The site considered here, on a bacterial acylphosphatase, posed a mixed chemical problem. Its helices and adjoining loops set small and hydrophobic residues among acidic and neutral polar ones, so a binder had to cover nonpolar surface while accommodating groups that prefer water or a polar partner.

Target sequence: MPAKKILYSGRVQGVGFRYSTKQIASGFEVTGSVKNLPDGRVELLACAQDAEELEAFLAAIDESSLGSLIKERETTAVTPPAGMRGFVIER

Starting nanobody (VHH), 115 residues: QLQLVESGGGLVQAGGSMRLSCAASRNIRIFIMGWHRQAPGKQRELVAKIGFRKTDYADSVKGRFTISRDNTKNTVYLQMNSLKVEDTAVYYCAAQLSPLLPAYWGQGTQVTVSS

Modelled complex:
Amino acid sequence: MPAKKILYSGRVQGVGFRYSTKQIASGFEVTGSVKNLPDGRVELLACAQDAEELEAFLAAIDESSLGSLIKERETTAVTPPAGMRGFVIER
Amino acid sequence: QLQLVESGGGLVQAGGSMRLSCAASRNIRIFIMGWHRQAPGKQRELVAKIGFRKTDYADSVKGRFTISRDNTKNTVYLQMNSLKVEDTAVYYCAAQLSPLLPAYWGQGTQVTVSS
Repeated sequence: MPAKKILYSGRVQGVGFRYSTKQIASGFEVTGSVKNLPDGRVELLACAQDAEELEAFLAAIDESSLGSLIKERETTAVTPPAGMRGFVIER
Repeated sequence: QLQLVESGGGLVQAGGSMRLSCAASRNIRIFIMGWHRQAPGKQRELVAKIGFRKTDYADSVKGRFTISRDNTKNTVYLQMNSLKVEDTAVYYCAAQLSPLLPAYWGQGTQVTVSS
């Protein structure tokens, strides 16, 4: 199952970014988490059944009102953690 | 910038079937697509919605209606089987990136089920 970690930089904390990301996730079969980092970034961990769905989810974030708040994205392919279920906001 | 045009409505007898189509003016792969309906004197209600592949249905149509999408044709369908008089309404196609964002709406297509 493809999984990615994205670090979002910009005006991404204190603006409903995590909540909006979870709402967008409701249109996809994705699992993972979104959380604020101490350095001011937002970390997204996302896993989907196939790469097409994962990329469609990430594209929906970029096409949403959140997209204008993001200045940089740092994307890393990762191994999905075992036992991950649902899409949750952390911290 | 997203235009939606419904088609396929009309008159049908109770127990019959009908398929609605919704053609979009651009690629819909990132949108949650939906069908809503409004009967005379009632509020508009969700009938069915489909994300990338997850579907959800109103209890009143579950087992009788099927939503599907063809992203290569930018089209969403509503297959309606075992139609009842209570299914009579104007049916609207909707698209939104998330539940928090405003939906794009079509102009609607009338479905009339006669006994």

Residues were numbered sequentially along each chain, without an antibody numbering scheme. Nothing was measured: the structures were predicted, and every binding outcome was inferred from them.

In the starting model, the binder's CDR1 touched the target around Ala56 to Glu63 and at Gly27. CDR2 met target Ser26 to Glu29 and an acidic cluster of Asp50, Glu52 and Glu53, while CDR3 reached target Tyr19, Gln23, Ile24, Glu63 and Ser64. In each round a script edited the best design so far, called the reference, and the variant was compared with it.

## Round 1: F52E/K54N

The CDR2 edits F52E/K54N were expected to hurt binding severely and were dropped. Binder Phe52 had packed against target Phe28, Glu52, Glu53 and Ala56, while binder Lys54 hydrogen-bonded to the target backbone at Ser26 and Phe28. The variant could not be placed reliably. Adding a negative charge and removing a positive one near an acidic surface was a plausible cause, although the two effects were not separated.

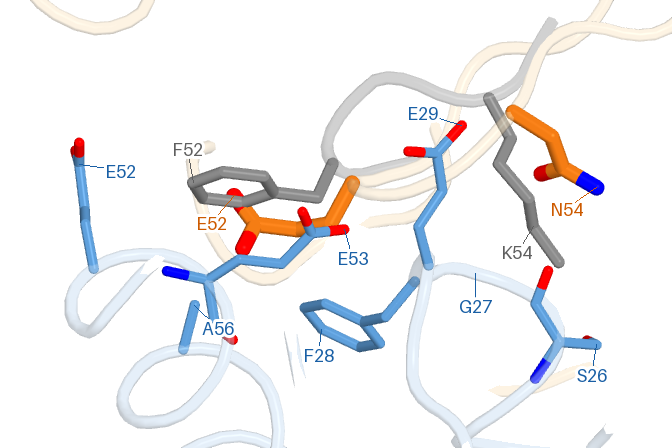
F52E/K54N overlaid on the reference pose near target Ser26 to Glu29, Glu52, Glu53 and Ala56, with old side chains gray, new ones orange and target residues blue. Only one of the repeated predictions is pictured each time, with dashes for its possible hydrogen bonds; the discussion ignores those that don't recur across predictions.

## Round 2: G51S/L100I

Combining G51S in CDR2 with L100I in CDR3 was expected to hurt, so the reference stood. Binder Gly51 had only grazed target Gly27, and binder Leu100 had rested against target Tyr19 and Gln23. Isoleucine branches closer to the backbone than leucine and may have fitted less well, but without a dependable pose neither edit could be singled out.

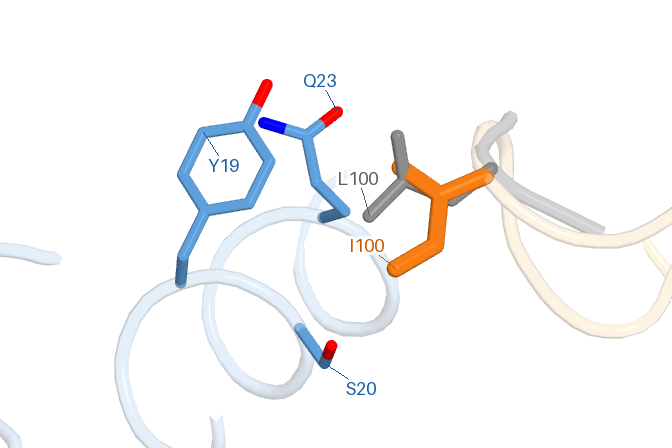
L100I superimposed on the reference pose, with target Tyr19, Ser20 and Gln23.

## Round 3: G51N/P99A

G51N/P99A was also expected to hurt and was set aside. Both binder residues had been marginal contacts, Gly51 with target Gly27 and CDR3 Pro99 with target Gln23 and Ser26, so the contacts explained little. Glycine and proline strongly influence backbone geometry, and altered loop shape might have accounted for the variant's uncertain placement.

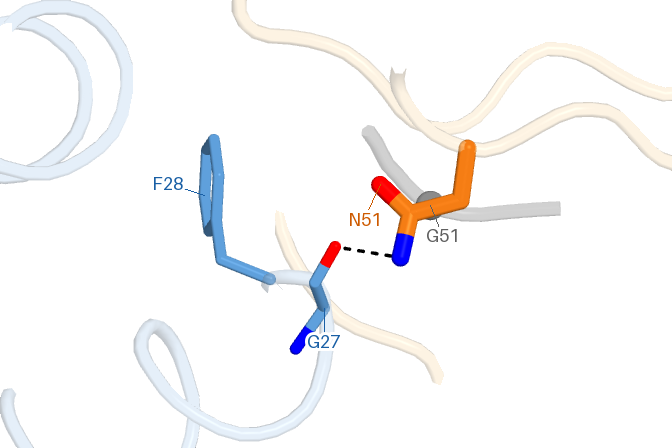
G51N beside target Gly27 and Phe28.

## Round 4: K54L

On its own, K54L was expected to hurt binding, and lysine was retained. Besides hydrogen-bonding to the target backbone, binder Lys54 had lain along target Phe28 and Glu29. Leucine offers hydrocarbon surface but no side-chain donor or charge. No reliable pose emerged, which suggested that the lysine's polar tip mattered here.

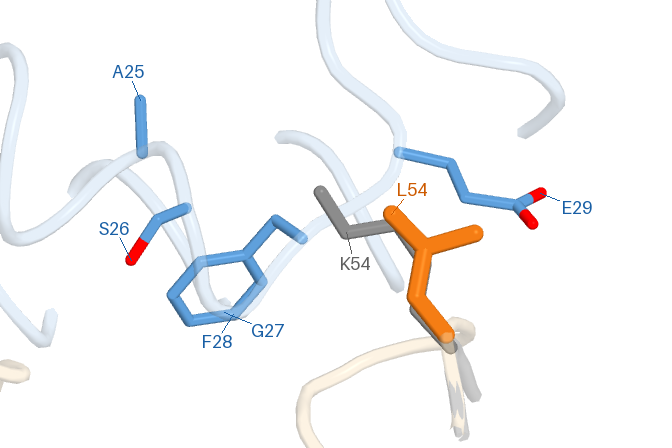
K54L laid onto the reference pose, alongside target Ala25 to Glu29.

## Round 5: G51S/K54S

The double serine edit G51S/K54S was expected to hurt and went no further. Its contacts could not be assigned with confidence. Serine can donate a hydrogen bond, but was probably too short to reproduce the reach of binder Lys54 to target Ser26 and Phe28. A contribution from G51S remained possible.

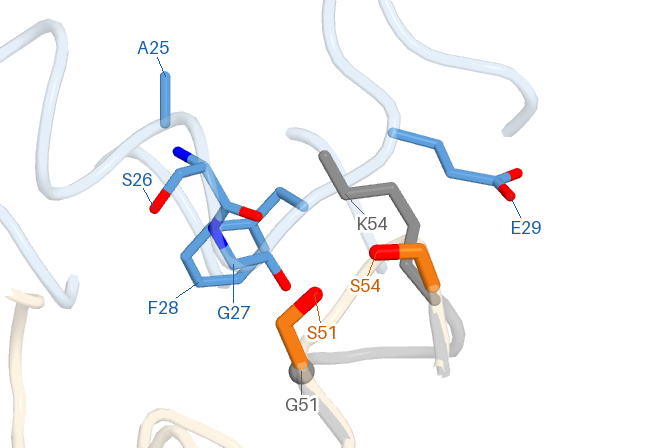
G51S/K54S in the reference pose, with target Ala25 to Glu29.

## Round 6: T55A

T55A in CDR2 was expected to make little difference, and the reference was unchanged. Neither threonine nor alanine touched the target consistently. The neighbouring binder Lys54 lost its hydrogen bond to the backbone of target Ser26, implying that this one bond was dispensable while the lysine remained.

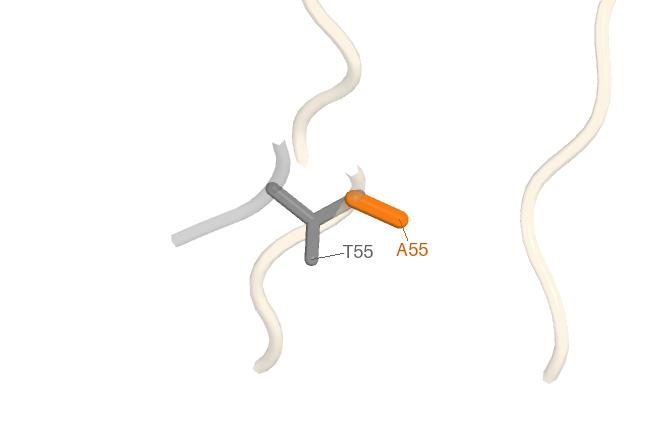
T55A, with no target residue near enough to be drawn.

## Round 7: I32V/F52I

Together, I32V in CDR1 and F52I in CDR2 were expected to hurt, and neither was kept. Binder Ile32 had covered target Gly27, and binder Phe52 had packed on the adjacent target Phe28. Both replacements were hydrophobic but smaller, and the variant lacked a convincing pose. Hydrophobicity alone therefore seemed insufficient at one or both positions.

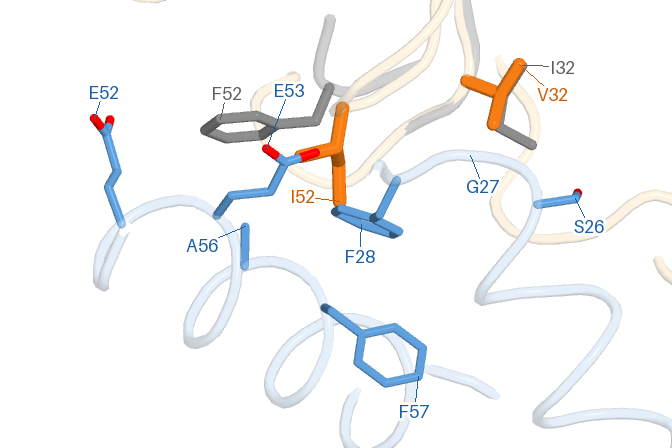
I32V/F52I overlaid on the reference pose, near target Gly27, Phe28, Glu52, Glu53 and Ala56.

## Round 8: R53P

The CDR2 edit R53P was expected to hurt binding and was rejected. Binder Arg53 had formed salt bridges with target Asp50 and Glu53 and leaned on target Glu29. Proline cannot pair with carboxylates and also restricts the backbone. Either property could have explained why no clear binding mode was predicted.

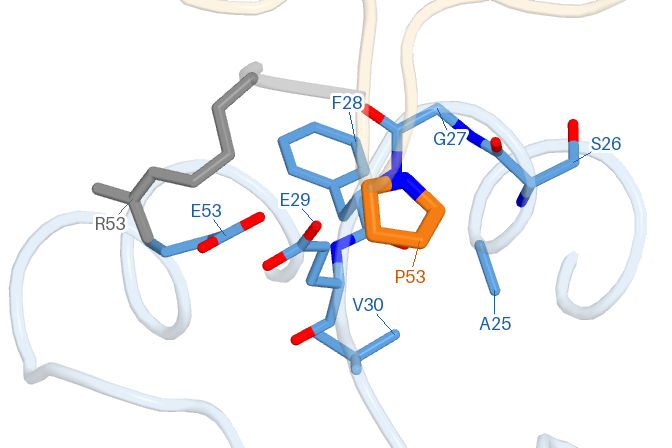
R53P placed on the reference pose, with target Ala25 to Val30 and Glu53.

## Round 9: F52I/R53Q

The reference also outlasted F52I/R53Q, a pair expected to hurt. The binder lost both the ring that met target Phe28 and the charge that paired with target Asp50 and Glu53. Glutamine can hydrogen-bond to acids but cannot form a salt bridge. The pose was uncertain, and the share of each edit was unknown.

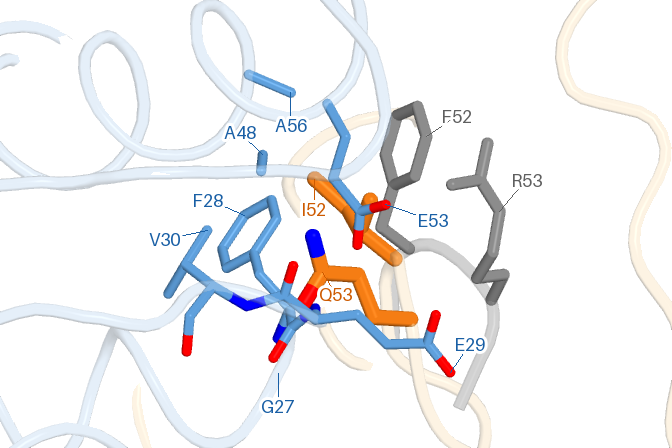
F52I/R53Q superimposed on the reference pose, near target Gly27 to Val30, Glu53 and Ala56.

## Round 10: F52K/R53Y

F52K/R53Y was expected to hurt greatly and was discarded. The loop kept its net charge, but that charge moved from the position facing target Asp50 and Glu53 to the one packed against target Phe28 and Ala56. No trustworthy pose resulted. The placement of ring and cation apparently counted for more than their mere presence.

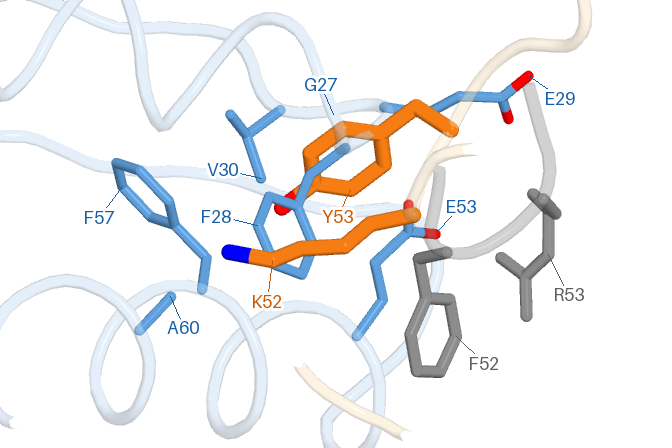
F52K/R53Y laid onto the reference pose, with target Gly27 to Val30, Glu53, Phe57 and Ala60.

## Round 11: I30L

A single CDR1 edit, I30L, was expected to hurt severely, so isoleucine stayed. Binder Ile30 had sat against target Ala56, Ala59, Ala60 and Glu63, whereas the leucine variant could not be positioned with confidence. Because the two residues are isomers, the result pointed to shape. Branching near the backbone may have suited this alanine-rich helix face or supported the loop's conformation.

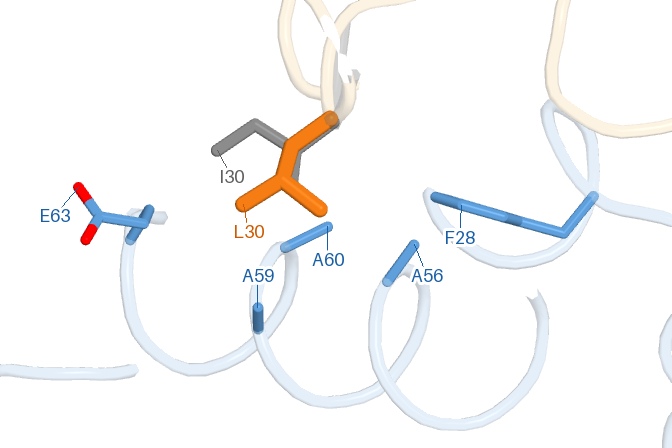
I30L on the reference pose, facing target Phe28, Ala56, Ala59, Ala60 and Glu63.

## Round 12: F52N

F52N alone was expected to hurt and was not adopted. Binder Phe52 had combined ring packing with a main-chain hydrogen bond to target Gly27. The new contacts were uncertain, but asparagine could in principle make the same main-chain bond. Loss of broad nonpolar contact with target Phe28 and Ala56 was thus the likelier cause.

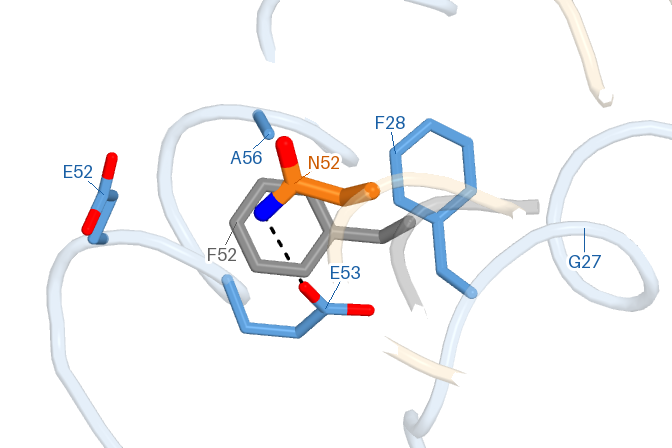
F52N among target Gly27, Phe28, Glu52, Glu53 and Ala56.

## Round 13: F52W/L97T

Pairing F52W with the CDR3 edit L97T was expected to hurt, leaving the reference in place. Tryptophan may have been too bulky beside target Phe28, or threonine too short to replace the packing of binder Leu97 on target Glu63 and Ser64. The poorly defined complex did not distinguish these explanations.

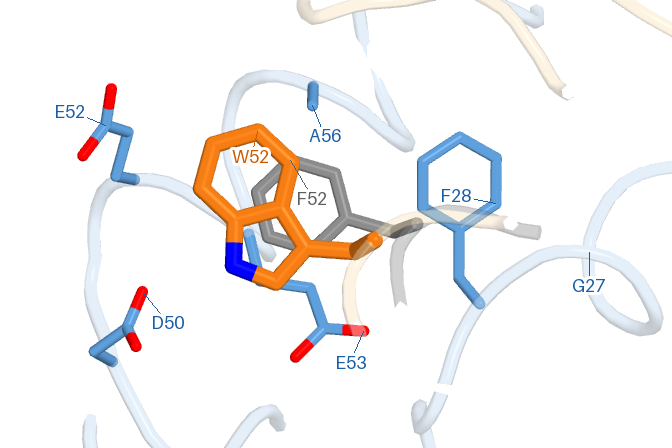
F52W with target Gly27, Phe28, Asp50, Glu52, Glu53 and Ala56.

## Round 14: F52S/R53N

The edits F52S/R53N were expected to hurt by a wide margin and were abandoned. Two short, neutral side chains replaced the binder's ring against target Phe28 and its cation against target Asp50 and Glu53. No credible pose remained, consistent with losing packing and charge pairing at once.

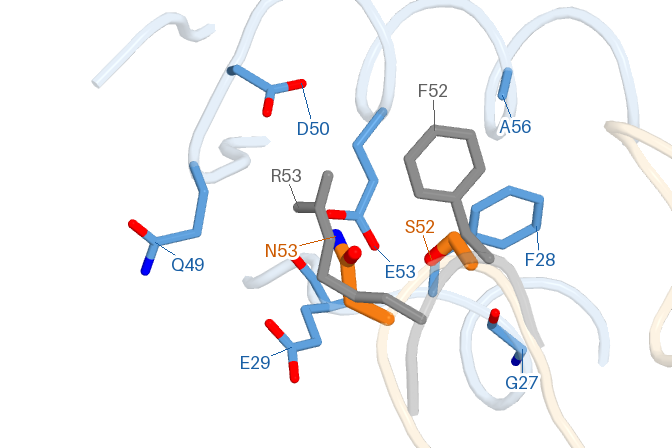
F52S/R53N overlaid on the reference pose, near target Gly27 to Glu29, Asp50, Glu53 and Ala56.

## Round 15: G51H

G51H was expected neither to help nor to hurt, and was not carried forward. Where glycine had scarcely reached the target, binder His51 hydrogen-bonded to the backbone of target Gly27 and packed on target Phe28. Binder Arg53 and Lys54 gained salt bridges to target Glu52 and Glu29, respectively, and binder Leu97 reached target Ala60.

In exchange, target Gly27 lost its contact with binder Ile32 and its backbone bond to binder Phe52, and target Glu53 lost its salt bridge to binder Arg53. Gains and losses apparently cancelled, and glycine was evidently not required at this position.

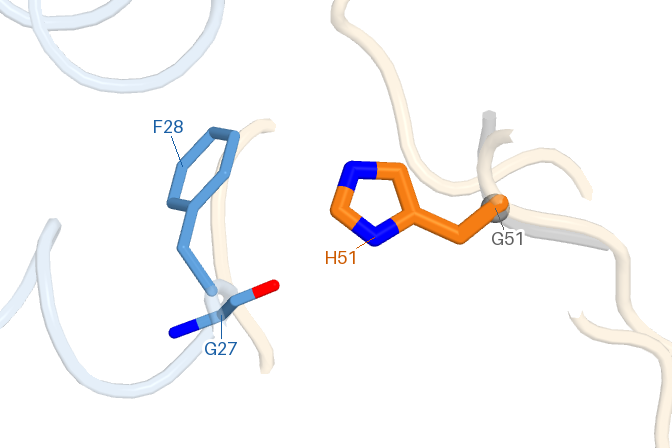
G51H beside target Gly27 and Phe28, with the old binder laid onto the new pose.

## Round 16: L100N

The CDR3 edit L100N was expected to help binding greatly, and the variant became the reference. Binder Leu100 had contacted target Tyr19 and Gln23, whereas Asn100 packed only on Gln23, so the contacts alone did not explain the gain. An amide may have suited this polar patch better than a hydrocarbon, a reading compatible with the result for the pair containing L100I.

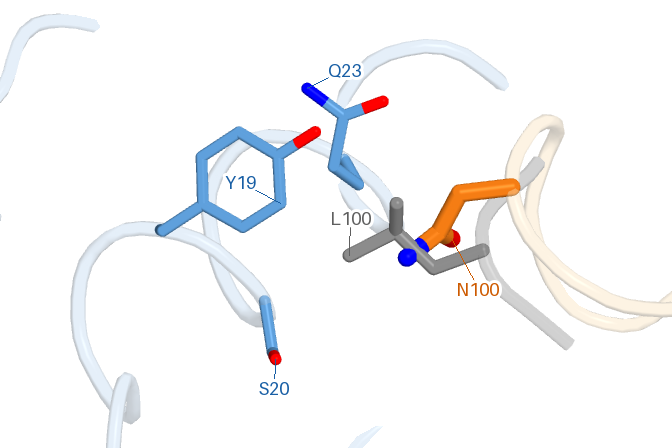
L100N next to target Tyr19, Ser20 and Gln23.

## Round 17: L97F/S98A

Added to L100N, the CDR3 edits L97F/S98A were expected to help and entered the reference. Binder Leu97 had by then packed only on target Ser64, while Phe97 spanned target Ala60, Glu63 and Ser64. Binder Ala98 preserved the serine's contacts with target Gln23 and Ile24.

Elsewhere, binder Ile30, Pro99 and Asn100 gained packing on target Ala56, Gln23 and Tyr19, respectively. The ring's wider coverage was a plausible benefit, as was removing a hydroxyl beside target Ile24, but neither edit was tested alone.

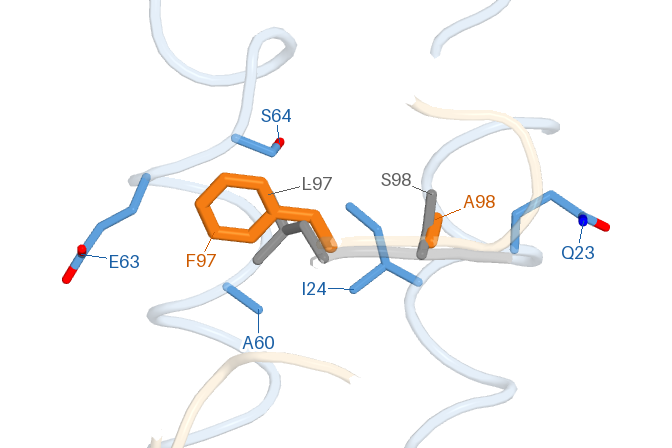
L97F/S98A with target Gln23, Ile24, Ala60, Glu63 and Ser64.

## Round 18: I32L/F97L

I32L/F97L was expected to hurt, and both edits were dropped. Binder Leu32 did not sustain the isoleucine's contact with target Gly27, and binder Leu97 kept target Ser64 but lost Ala60 and Glu63. Binder Arg29 and Ile30 also lost packing on target Ala56, as did binder Pro99 on target Gln23. This fitted a role for the Phe97 ring, although I32L could equally have contributed.

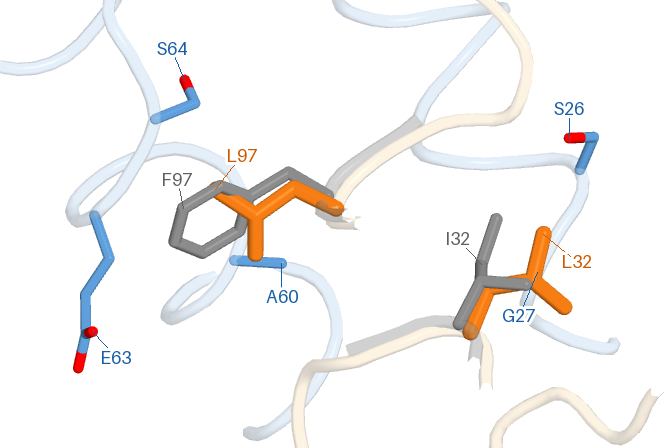
I32L/F97L near target Ser26, Gly27, Ala60, Glu63 and Ser64.

## The final design and the target's preferences

The best design was that of round 17, carrying L97F/S98A/L100N. Together these edits were expected to help greatly relative to the start, and the interface was predicted with confidence.

Final sequence: QLQLVESGGGLVQAGGSMRLSCAASRNIRIFIMGWHRQAPGKQRELVAKIGFRKTDYADSVKGRFTISRDNTKNTVYLQMNSLKVEDTAVYYCAAQFAPNLPAYWGQGTQVTVSS

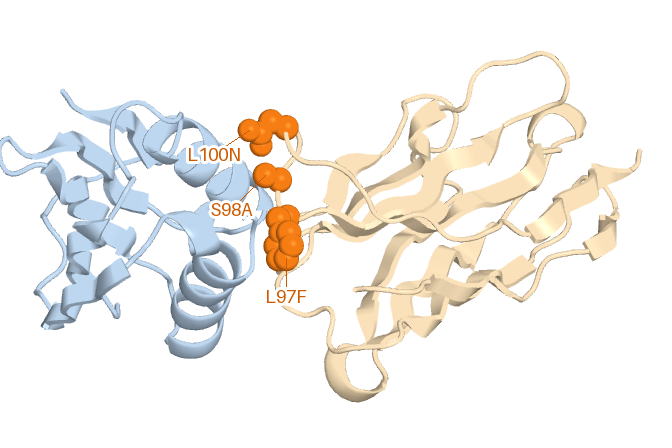
The whole final complex, with the target pale blue, the binder pale orange and the side chains changed by L97F/S98A/L100N as orange spheres.

The predictions favored a CDR2 with an aromatic residue followed by two cations. Binder Phe52 packed on target Phe28 and Ala56, Arg53 paired with target Asp50 and Glu53, and Lys54 bonded to the target backbone at Ser26. In CDR1 they favored the branched Ile30 on the target's alanine-rich helix. Binder Ile32 against target Gly27 was never varied alone, and the contacts of binder Arg26 (a salt bridge to target Glu63) and Arg29 (packing on target Ala56) went untested.

In CDR3, the clearest preference was for asparagine over leucine at position 100, where the final model showed packing on target Tyr19 and Gln23 and a hydrogen bond to target Ser20. Aromatic Phe97 and small Ala98 were favored as a pair. Binder positions 51 and 55 tolerated histidine and alanine, respectively, without predicted gain. The predictions disfavored leucine at binder position 30, a polar or charged replacement for Phe52, and the tested edits that removed the positive charge of Arg53 or Lys54.